Student: How does an antibody grip a site where aromatic and aliphatic side chains, which suit burial, lie beside aspartates that need water or polar partners? That is the problem posed by the NEAT domain of hemin/hemoglobin-binding protein 1 from Listeria monocytogenes.

The target is: LKDGTYSVDYTVIQGDSDSASMANDYFDKPATVTVNGGKSTVSLQVNHSKWITGLWVEGNAVSVTSKNASSDTRKVSFPVSTLSNPVNAKIKVDIDDDDLNYHHEYQIKLRFDEGSAKAL

The starting antibody Fv is: VH: QVQLQESGPGLVKPSQTLSLTCSFSGFSLSDDTTGVGWIRQPSGKGLEWLAHIYFNGHTSYNPSLKSRLTISKDTSKNQVSLKITSVTAADTAVYFCARDTIFRRVLDSWGQGTLVTVSS VL: DIQMTQSTSSLSASVGDRVTITCRASQSVKIDLNWYQQKPGKAVKLLIYWVNKLQSGVPSRFSGSGSGTDYTLTISSLQQEDFATYFCQQYSNSLWTFGQGTKLEIK

The predicted pose of the binder on its target:
């Protein structure tokens, strides 16, 4: 992609397959991708923000750029090494509603659809 | 394929205890992602949530009915049971069981329901 | 406690019509607002979850929208099999609360 800002569709897939991850629904679509000097930075929104207690892309914790408590969402930003291949990530899900004590980390990948890119 | 089936007594006298069983297939409460809930519908009326039980044995109850409700499970038989004590005519309804997954918290599979009539 | 109100209890429409069913919460709900379809003698069916996500196997003529306290289910071109009762439902703080239902009937 040329330098610029794009709306790009994506899917969150399982770490060990091309099937959609259960975590995919937590990620609002599309993403915003900014390309500058061949480097890509992704910005996207996560819903159920209180349940999503960690997000790492290519080993690095994502930057939180905004939160909205009334909708339980947050926006995050992170660099990616490529848009052409799935990007390794990890998500931590903690759900304590009703004392469920559900605490899991999932290996996931972010699969961007470069063909969906729309200049903004 | 997920299936749920309710069974119950059909007719119960006032002041007695109503016992219901949900038998299910296509999932197990030994998995750490699932729960089963009970919902009822009086004739010509809306749906009322009663109780849930999850894979780890944790339970939750509708606060307005909590003192009369007991939910339990038998994981090896793929069954969940609900007891309602001290029934009255107000407990006449169709009773449904339904599955949720804790990472979505929606009732994605329901049984067909079983009618229970409380009559002297 | 959050109450869910469907102010229209019954709605008449013809095949091919665009139909909108509304649901109002007594206080703001976040994203856990769902829609279910019920036909007599049948299991209840999940249609829409988290406001606007379409459940697998549900036709694309169904859509959901809304925020805050006001939510809608839309059927873009009504089909014969869509005549049923529709319930909104919210989940918050371990409580599952349903609206009273809107019955969609053949005109």
């Amino acid at each position: 992609l040329k330098d610029g800002t794009y709306s790009v569709d994506y899917t969150v897939i399982q770490g060990d397959s091309d099937s959609a991850s259960m975590a995919n629904d937590y990620f609002d679509k599309p993403a915003t991708v900014t390309v500058n000097g061949g480097k890509s930075t992704v910005s996207l929104q996560v819903n159920h923000s209180k349940w999503i207690t960690g997000l790492w892309v290519e080993g690095n914790a994502v930057s939180v750029t905004s939160k909205n408590a009334s909708s339980d969402t947050r926006k995050v930003s992170f660099p990616v090494s490529t848009l052409s291949n799935p990007v390794n990530a990890k998500i931590k899900v903690d759900i304590d509603d009703d004392d469920l004590n559900y605490h899991h980390e999932y290996q996931i990948k972010l699969r961007f659809d470069e063909g969906s890119a729309k200049a903004l | 394929q997920v299936q749920l089936q309710e069974s119950g007594p059909g007719l119960v006298k006032p002041s007695q205890t109503l016992s219901l069983t949900c038998s299910f297939s296509g999932f197990s409460l030994s998995d750490d992602t699932t729960g089963v809930g009970w919902i009822r519908q009086p004739s010509g009326k809306g749906l009322e949530w009663l109780a849930h039980i999850y894979f780890n044995g944790h339970t939750s109850y509708n606060p307005s009915l909590k003192s009369r409700l007991t939910i339990s499970k038998d994981t090896s038989k793929n069954q969940v049971s609900l007891k309602i004590t001290s029934v009255t005519a107000a407990d006449t309804a169709v009773y449904f069981c339904a599955r949720d997954t804790i990472f979505r918290r929606v009732l994605d599979s329901w049984g067909q329901g079983t009618l229970v009539t409380v009559s002297s | 406690d959050i109450q869910m109100t469907q102010s229209t209890s019954s709605l008449s429409a013809s095949v091919g019509d665009r139909v909108t069913i509304t649901c109002r919460a007594s206080q703001s709900v976040k994203i856990d607002l769902n829609w279910y379809q019920q036909k007599p003698g049948k299991a209840v069916k999940l249609l829409i979850y988290w406001v606007n996500k379409l459940q697998s196997g549900v036709p694309s003529r169904f859509s959901g929208s809304g925020s805050g306290t006001d939510y809608t289910l839309t059927i873009s071109s009504l089909q014969q099999e869509d005549f049923a009762t529709y319930f909104c439902q919210q989940y918050s703080n371990s409580l599952w609360t349903f609206g009273q239902g809107t019955k969609l009937e053949i005109k």

Tutor: Every structure and outcome here is computed, not measured. Numbering runs sequentially along each chain. H: and L: mark the binder's heavy and light chains, and target residues have no prefix. Each candidate is compared with the working design, the best so far.

Student: Does L:W50->Y, in CDR-L2, leave binding better or worse than at the start?

Tutor: Worse, in the prediction. The tryptophan lies against D25, Y26 and H48, while tyrosine keeps only H48. The smaller ring probably cannot span this patch.

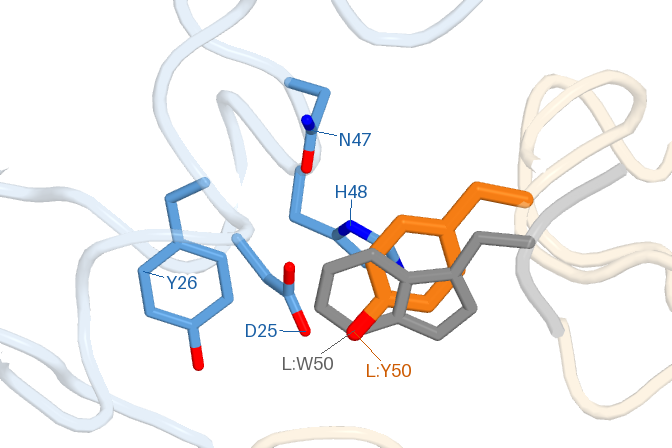
L:W50->Y near D25, Y26, N47 and H48, with the old side chain gray, the new one orange and target residues blue. These views use one predicted model apiece and draw its polar contacts as dashes; the text follows the consensus of the predictions, so the two can differ.

Student: How does L:K30->N, in CDR-L1, fare?

Tutor: It is predicted to fare about equally, so lysine stays. Lysine rests on S70, whereas asparagine only grazes S70, S71 and D72, which suggests that the lysine contact contributes little.

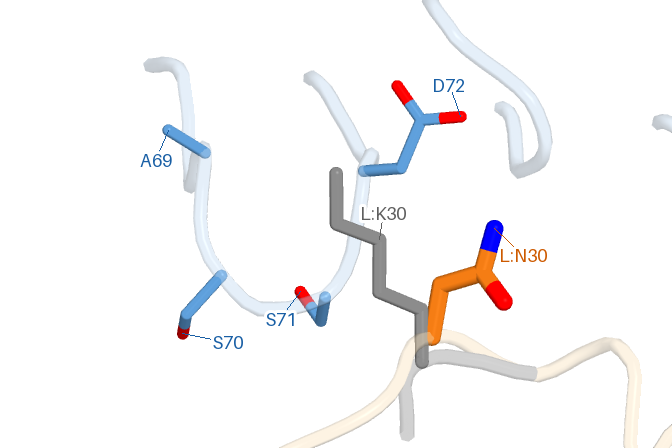
L:K30->N beside target A69, S70, S71 and D72.

Student: With H:R105->F/L:K30->L/L:W50->H, is binding tightened or loosened?

Tutor: Loosened, as modelled. In CDR-H3, H:F105 keeps the contact with W51 and adds I95 and L100, but loses arginine's salt bridge to D97. L:L30 shifts to S71 and D72, and L:H50 gives up D25 and Y26. That loss echoes the tyrosine edit, though no single edit can be blamed.

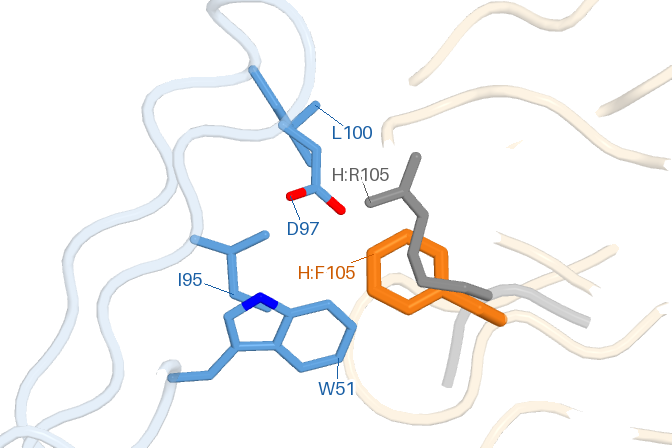
H:R105->F among target W51, I95, D97 and L100.

Student: Does H:F103->M, in CDR-H3, reduce binding?

Tutor: No, it increases predicted binding, and this becomes the working design. Both residues touch M22 and hydrogen-bond through their backbone to Y26, but methionine also reaches A23, the Y26 side of the pocket, Y102 and Y106. A flexible nonpolar chain may settle more easily among these rings.

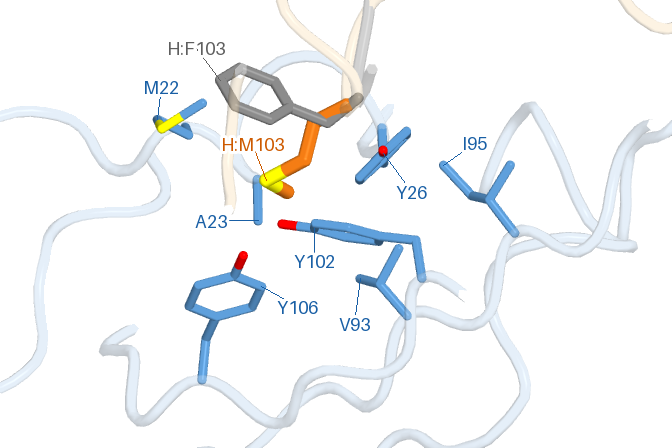
H:F103->M with target M22, A23, Y26, Y102 and Y106.

Student: Is binding better or worse with H:H58->Q/H:D100->E?

Tutor: Worse, by prediction. In CDR-H2, H:Q58 stays against L100 and moves its hydrogen bond from the backbone of D98 to that of N101, while H:N56 loses its bond to the L100 backbone. Neither H:D100 nor H:E100 has a steady target contact, so the contacts don't reveal which edit hurts.

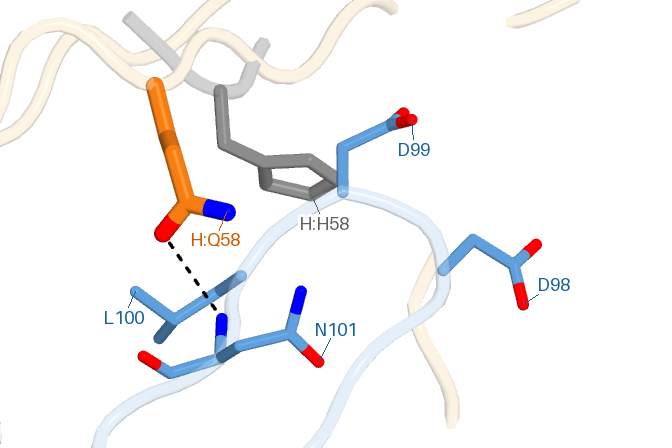
H:H58->Q along target D98, D99, L100 and N101.

Student: How does H:D32->E/H:H58->Y/H:M103->F fare against the working design?

Tutor: It is predicted to fare worse. In CDR-H1, H:E32 loses aspartate's hydrogen bond and packing with H104. H:Y58 keeps histidine's contacts and leans on D98, but H:Y54 and H:N56 lose hold of L100. The restored H:F103 now touches much of the pocket that methionine occupies, so reach alone probably doesn't explain methionine's earlier advantage. The edits' effects can't be separated.

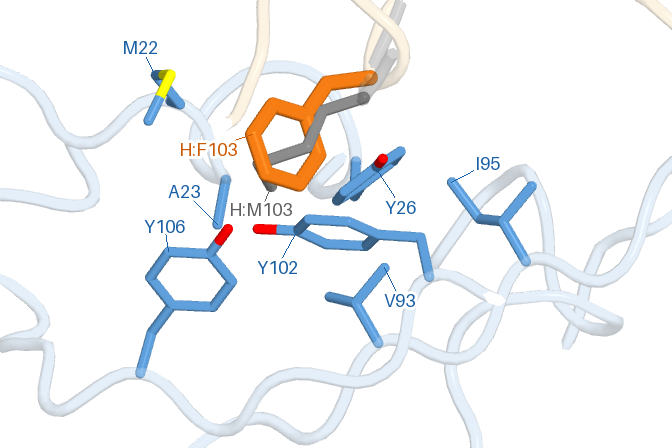
H:M103->F with target M22, Y26, V93, Y102 and Y106.

Student: Does H:F55->Y, in CDR-H2, tighten or loosen binding?

Tutor: Seemingly neither, in the prediction, so the edit isn't kept. Either ring sits against Y102, and the added hydroxyl finds no steady partner on the target.

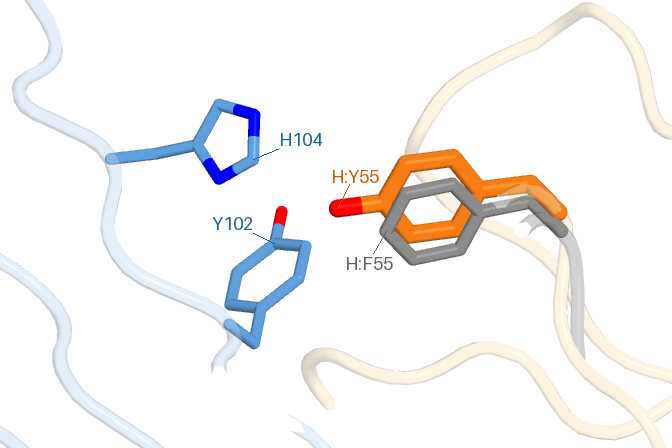
H:F55->Y beside target Y102 and H104.

Student: Does H:H58->Q/H:M103->L/L:N52->S reduce binding?

Tutor: No, predicted binding rises slightly, and all three edits enter the working design. H:L103 retains M22, Y102, Y106 and the backbone bond to Y26, though it no longer presses against A23 or Y26. H:Q58 trades the D98 backbone for the backbone and side chain of N101. Nearby, H:S60 gains a hydrogen bond to D99, and L:N93 gains one to D98. Position L:52 has no steady contact either way. Glutamine also appears in a losing candidate, so the credit belongs to the combination.

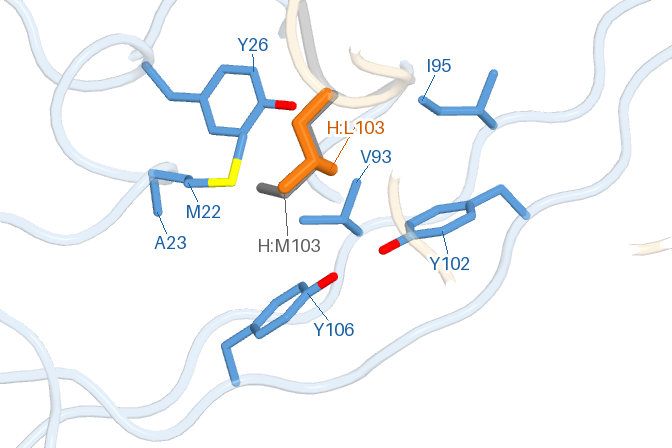
H:M103->L with target M22, A23, Y26, Y102 and Y106.

Student: Does H:S60->A, in CDR-H2, leave binding better or worse?

Tutor: Worse, as computed. Alanine still touches D99 but lacks the hydroxyl that bonds to it. Hydrogen bonds from H:D32 to H104, H:Q58 to N101 and L:Y91 to D97 also go, so the cost may lie in the wider polar network.

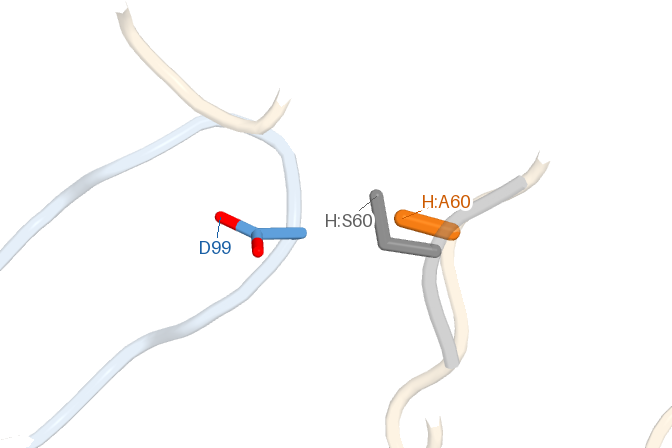
H:S60->A next to target D99.

Student: How does the L:K30->V candidate fare?

Tutor: About equally, by prediction, and it isn't carried forward. Lysine here hydrogen-bonds to the A69 backbone, while valine rests on S71 and D72. This part of the target seems to accept either arrangement.

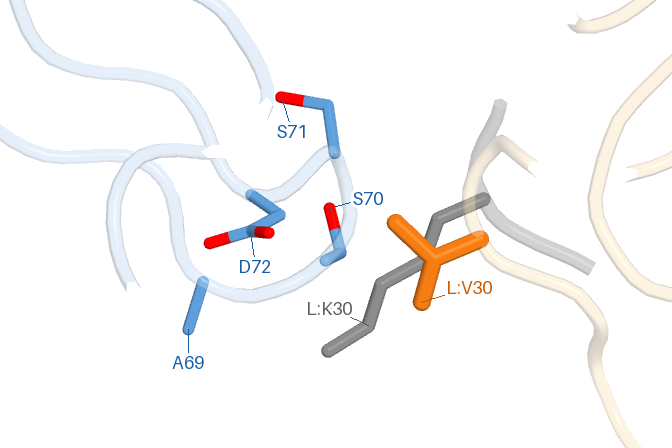
L:K30->V beside target A69, S70, S71 and D72.

Student: With H:D32->W/H:R105->L, is binding tightened or loosened?

Tutor: Slightly tightened, as modelled, making this the working design. H:L105 gives up the salt bridge to D97 and nestles against W51 and L100. H:W32 loses aspartate's hold on H104 and finds no steady replacement. Leucine plausibly suits its nonpolar neighbours, but the pair doesn't show which edit helps.

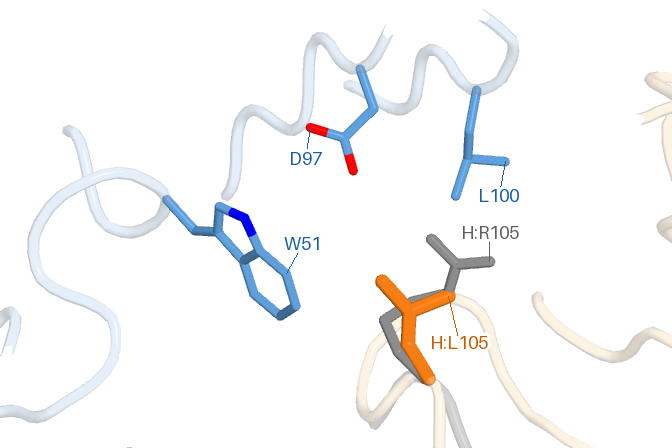
H:R105->L among target W51, D97 and L100.

Student: Does H:L105->R/L:K30->I reduce binding?

Tutor: No, predicted binding holds, and the working design stays. H:R105 recovers the D97 salt bridge and lets go of L100, while L:I30 keeps S71 and D72 but not S70. The salt bridge and the nonpolar packing may be worth about the same, which cautions against crediting leucine alone for the previous gain.

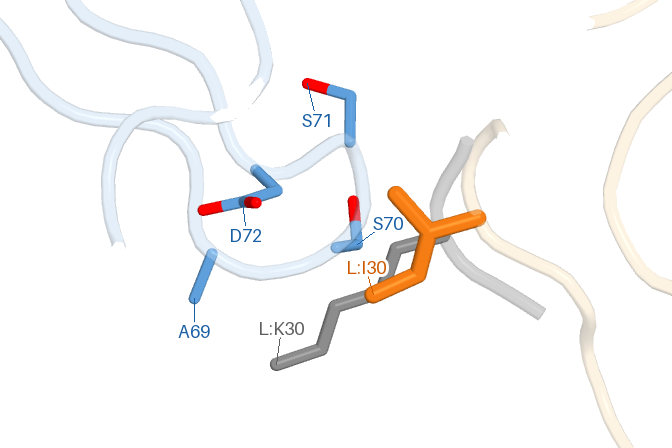
L:K30->I beside target A69, S70, S71 and D72.

Student: Is binding better or worse with H:S60->A/L:V29->I/L:S92->R?

Tutor: Neither; predicted binding looks about equal, and none of these is kept. Alanine again loses the D99 hydrogen bond, and the light-chain positions make no steady contact before or after. This time L:Y91 keeps its bond to D97. Serine's value may depend on its surroundings, or the other edits may compensate indirectly.

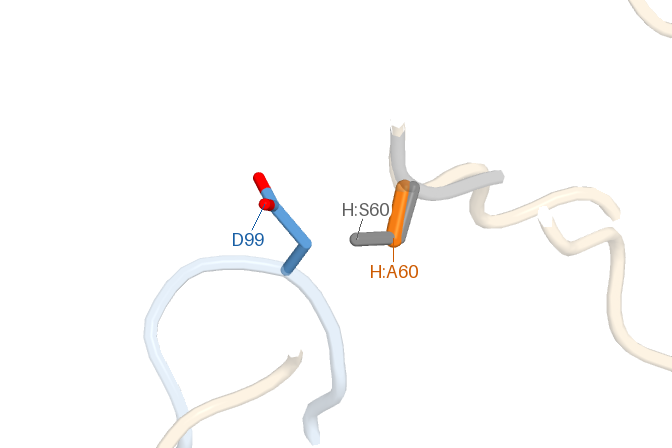
H:S60->A next to target D99.

Student: How does H:Y54->M/H:Y61->H/H:I102->V fare?

Tutor: It is predicted to fare worse. In CDR-H2, H:Y54 lies against L100, which methionine only brushes, and position H:61 skims D99 with either residue. In CDR-H3, H:V102 keeps isoleucine's partners, L100 and Y102, with a smaller side chain. H:S60 also loses its bond to D99. Thinner cover over L100 is a plausible cause, though no edit is tested alone.

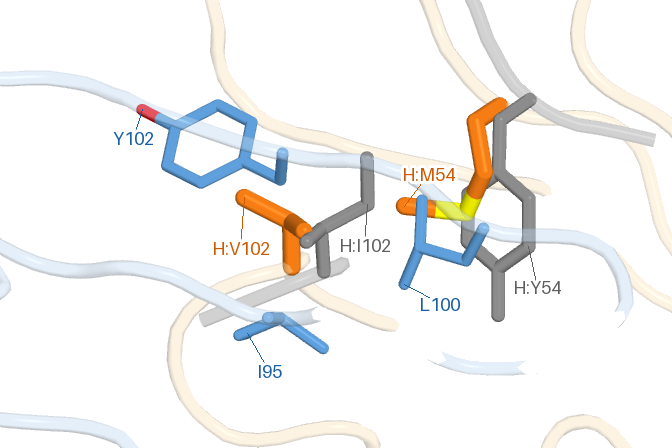
H:I102->V/H:Y54->M with target I95, L100 and Y102.

Student: Which design comes out best overall?

Tutor: The one carrying H:D32->W/H:H58->Q/H:F103->L/H:R105->L/L:N52->S. It is predicted to bind far better than the start, and its interface is modelled with confidence.

Its sequence is: VH: QVQLQESGPGLVKPSQTLSLTCSFSGFSLSDWTTGVGWIRQPSGKGLEWLAHIYFNGQTSYNPSLKSRLTISKDTSKNQVSLKITSVTAADTAVYFCARDTILRLVLDSWGQGTLVTVSS VL: DIQMTQSTSSLSASVGDRVTITCRASQSVKIDLNWYQQKPGKAVKLLIYWVSKLQSGVPSRFSGSGSGTDYTLTISSLQQEDFATYFCQQYSNSLWTFGQGTKLEIK

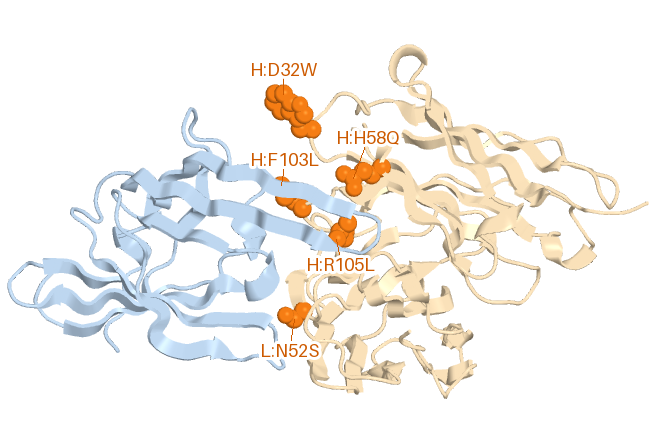
The whole final complex, with the target pale blue, the binder pale orange and side chains that differ from the start as orange spheres.

Student: So what does this target want from a binder?

Tutor: The predictions favor a nonaromatic, nonpolar side chain at H:103, against M22, Y102 and Y106. Methionine helps by itself, and leucine works in combination. They also favor the broad ring of L:W50 across D25, Y26 and H48, with H:Y54 and H:I102 covering L100. Either phenylalanine or tyrosine serves at H:55, and leucine or arginine appears acceptable at H:105.

Around that core, the favored design gives the polar groups partners: H:Q58 for the N101 backbone, H:S60 for D99, L:Y91 for D97, L:N93 for D98, L:D32 for H48, and H:R104 and L:Y49 for D25. Most of these are untested individually, while L:30 tolerates both polar and aliphatic residues. The predictions argue against smaller rings at L:50 and phenylalanine at H:103 and, less firmly, against removing the H:S60 hydroxyl or trimming the side chains over L100.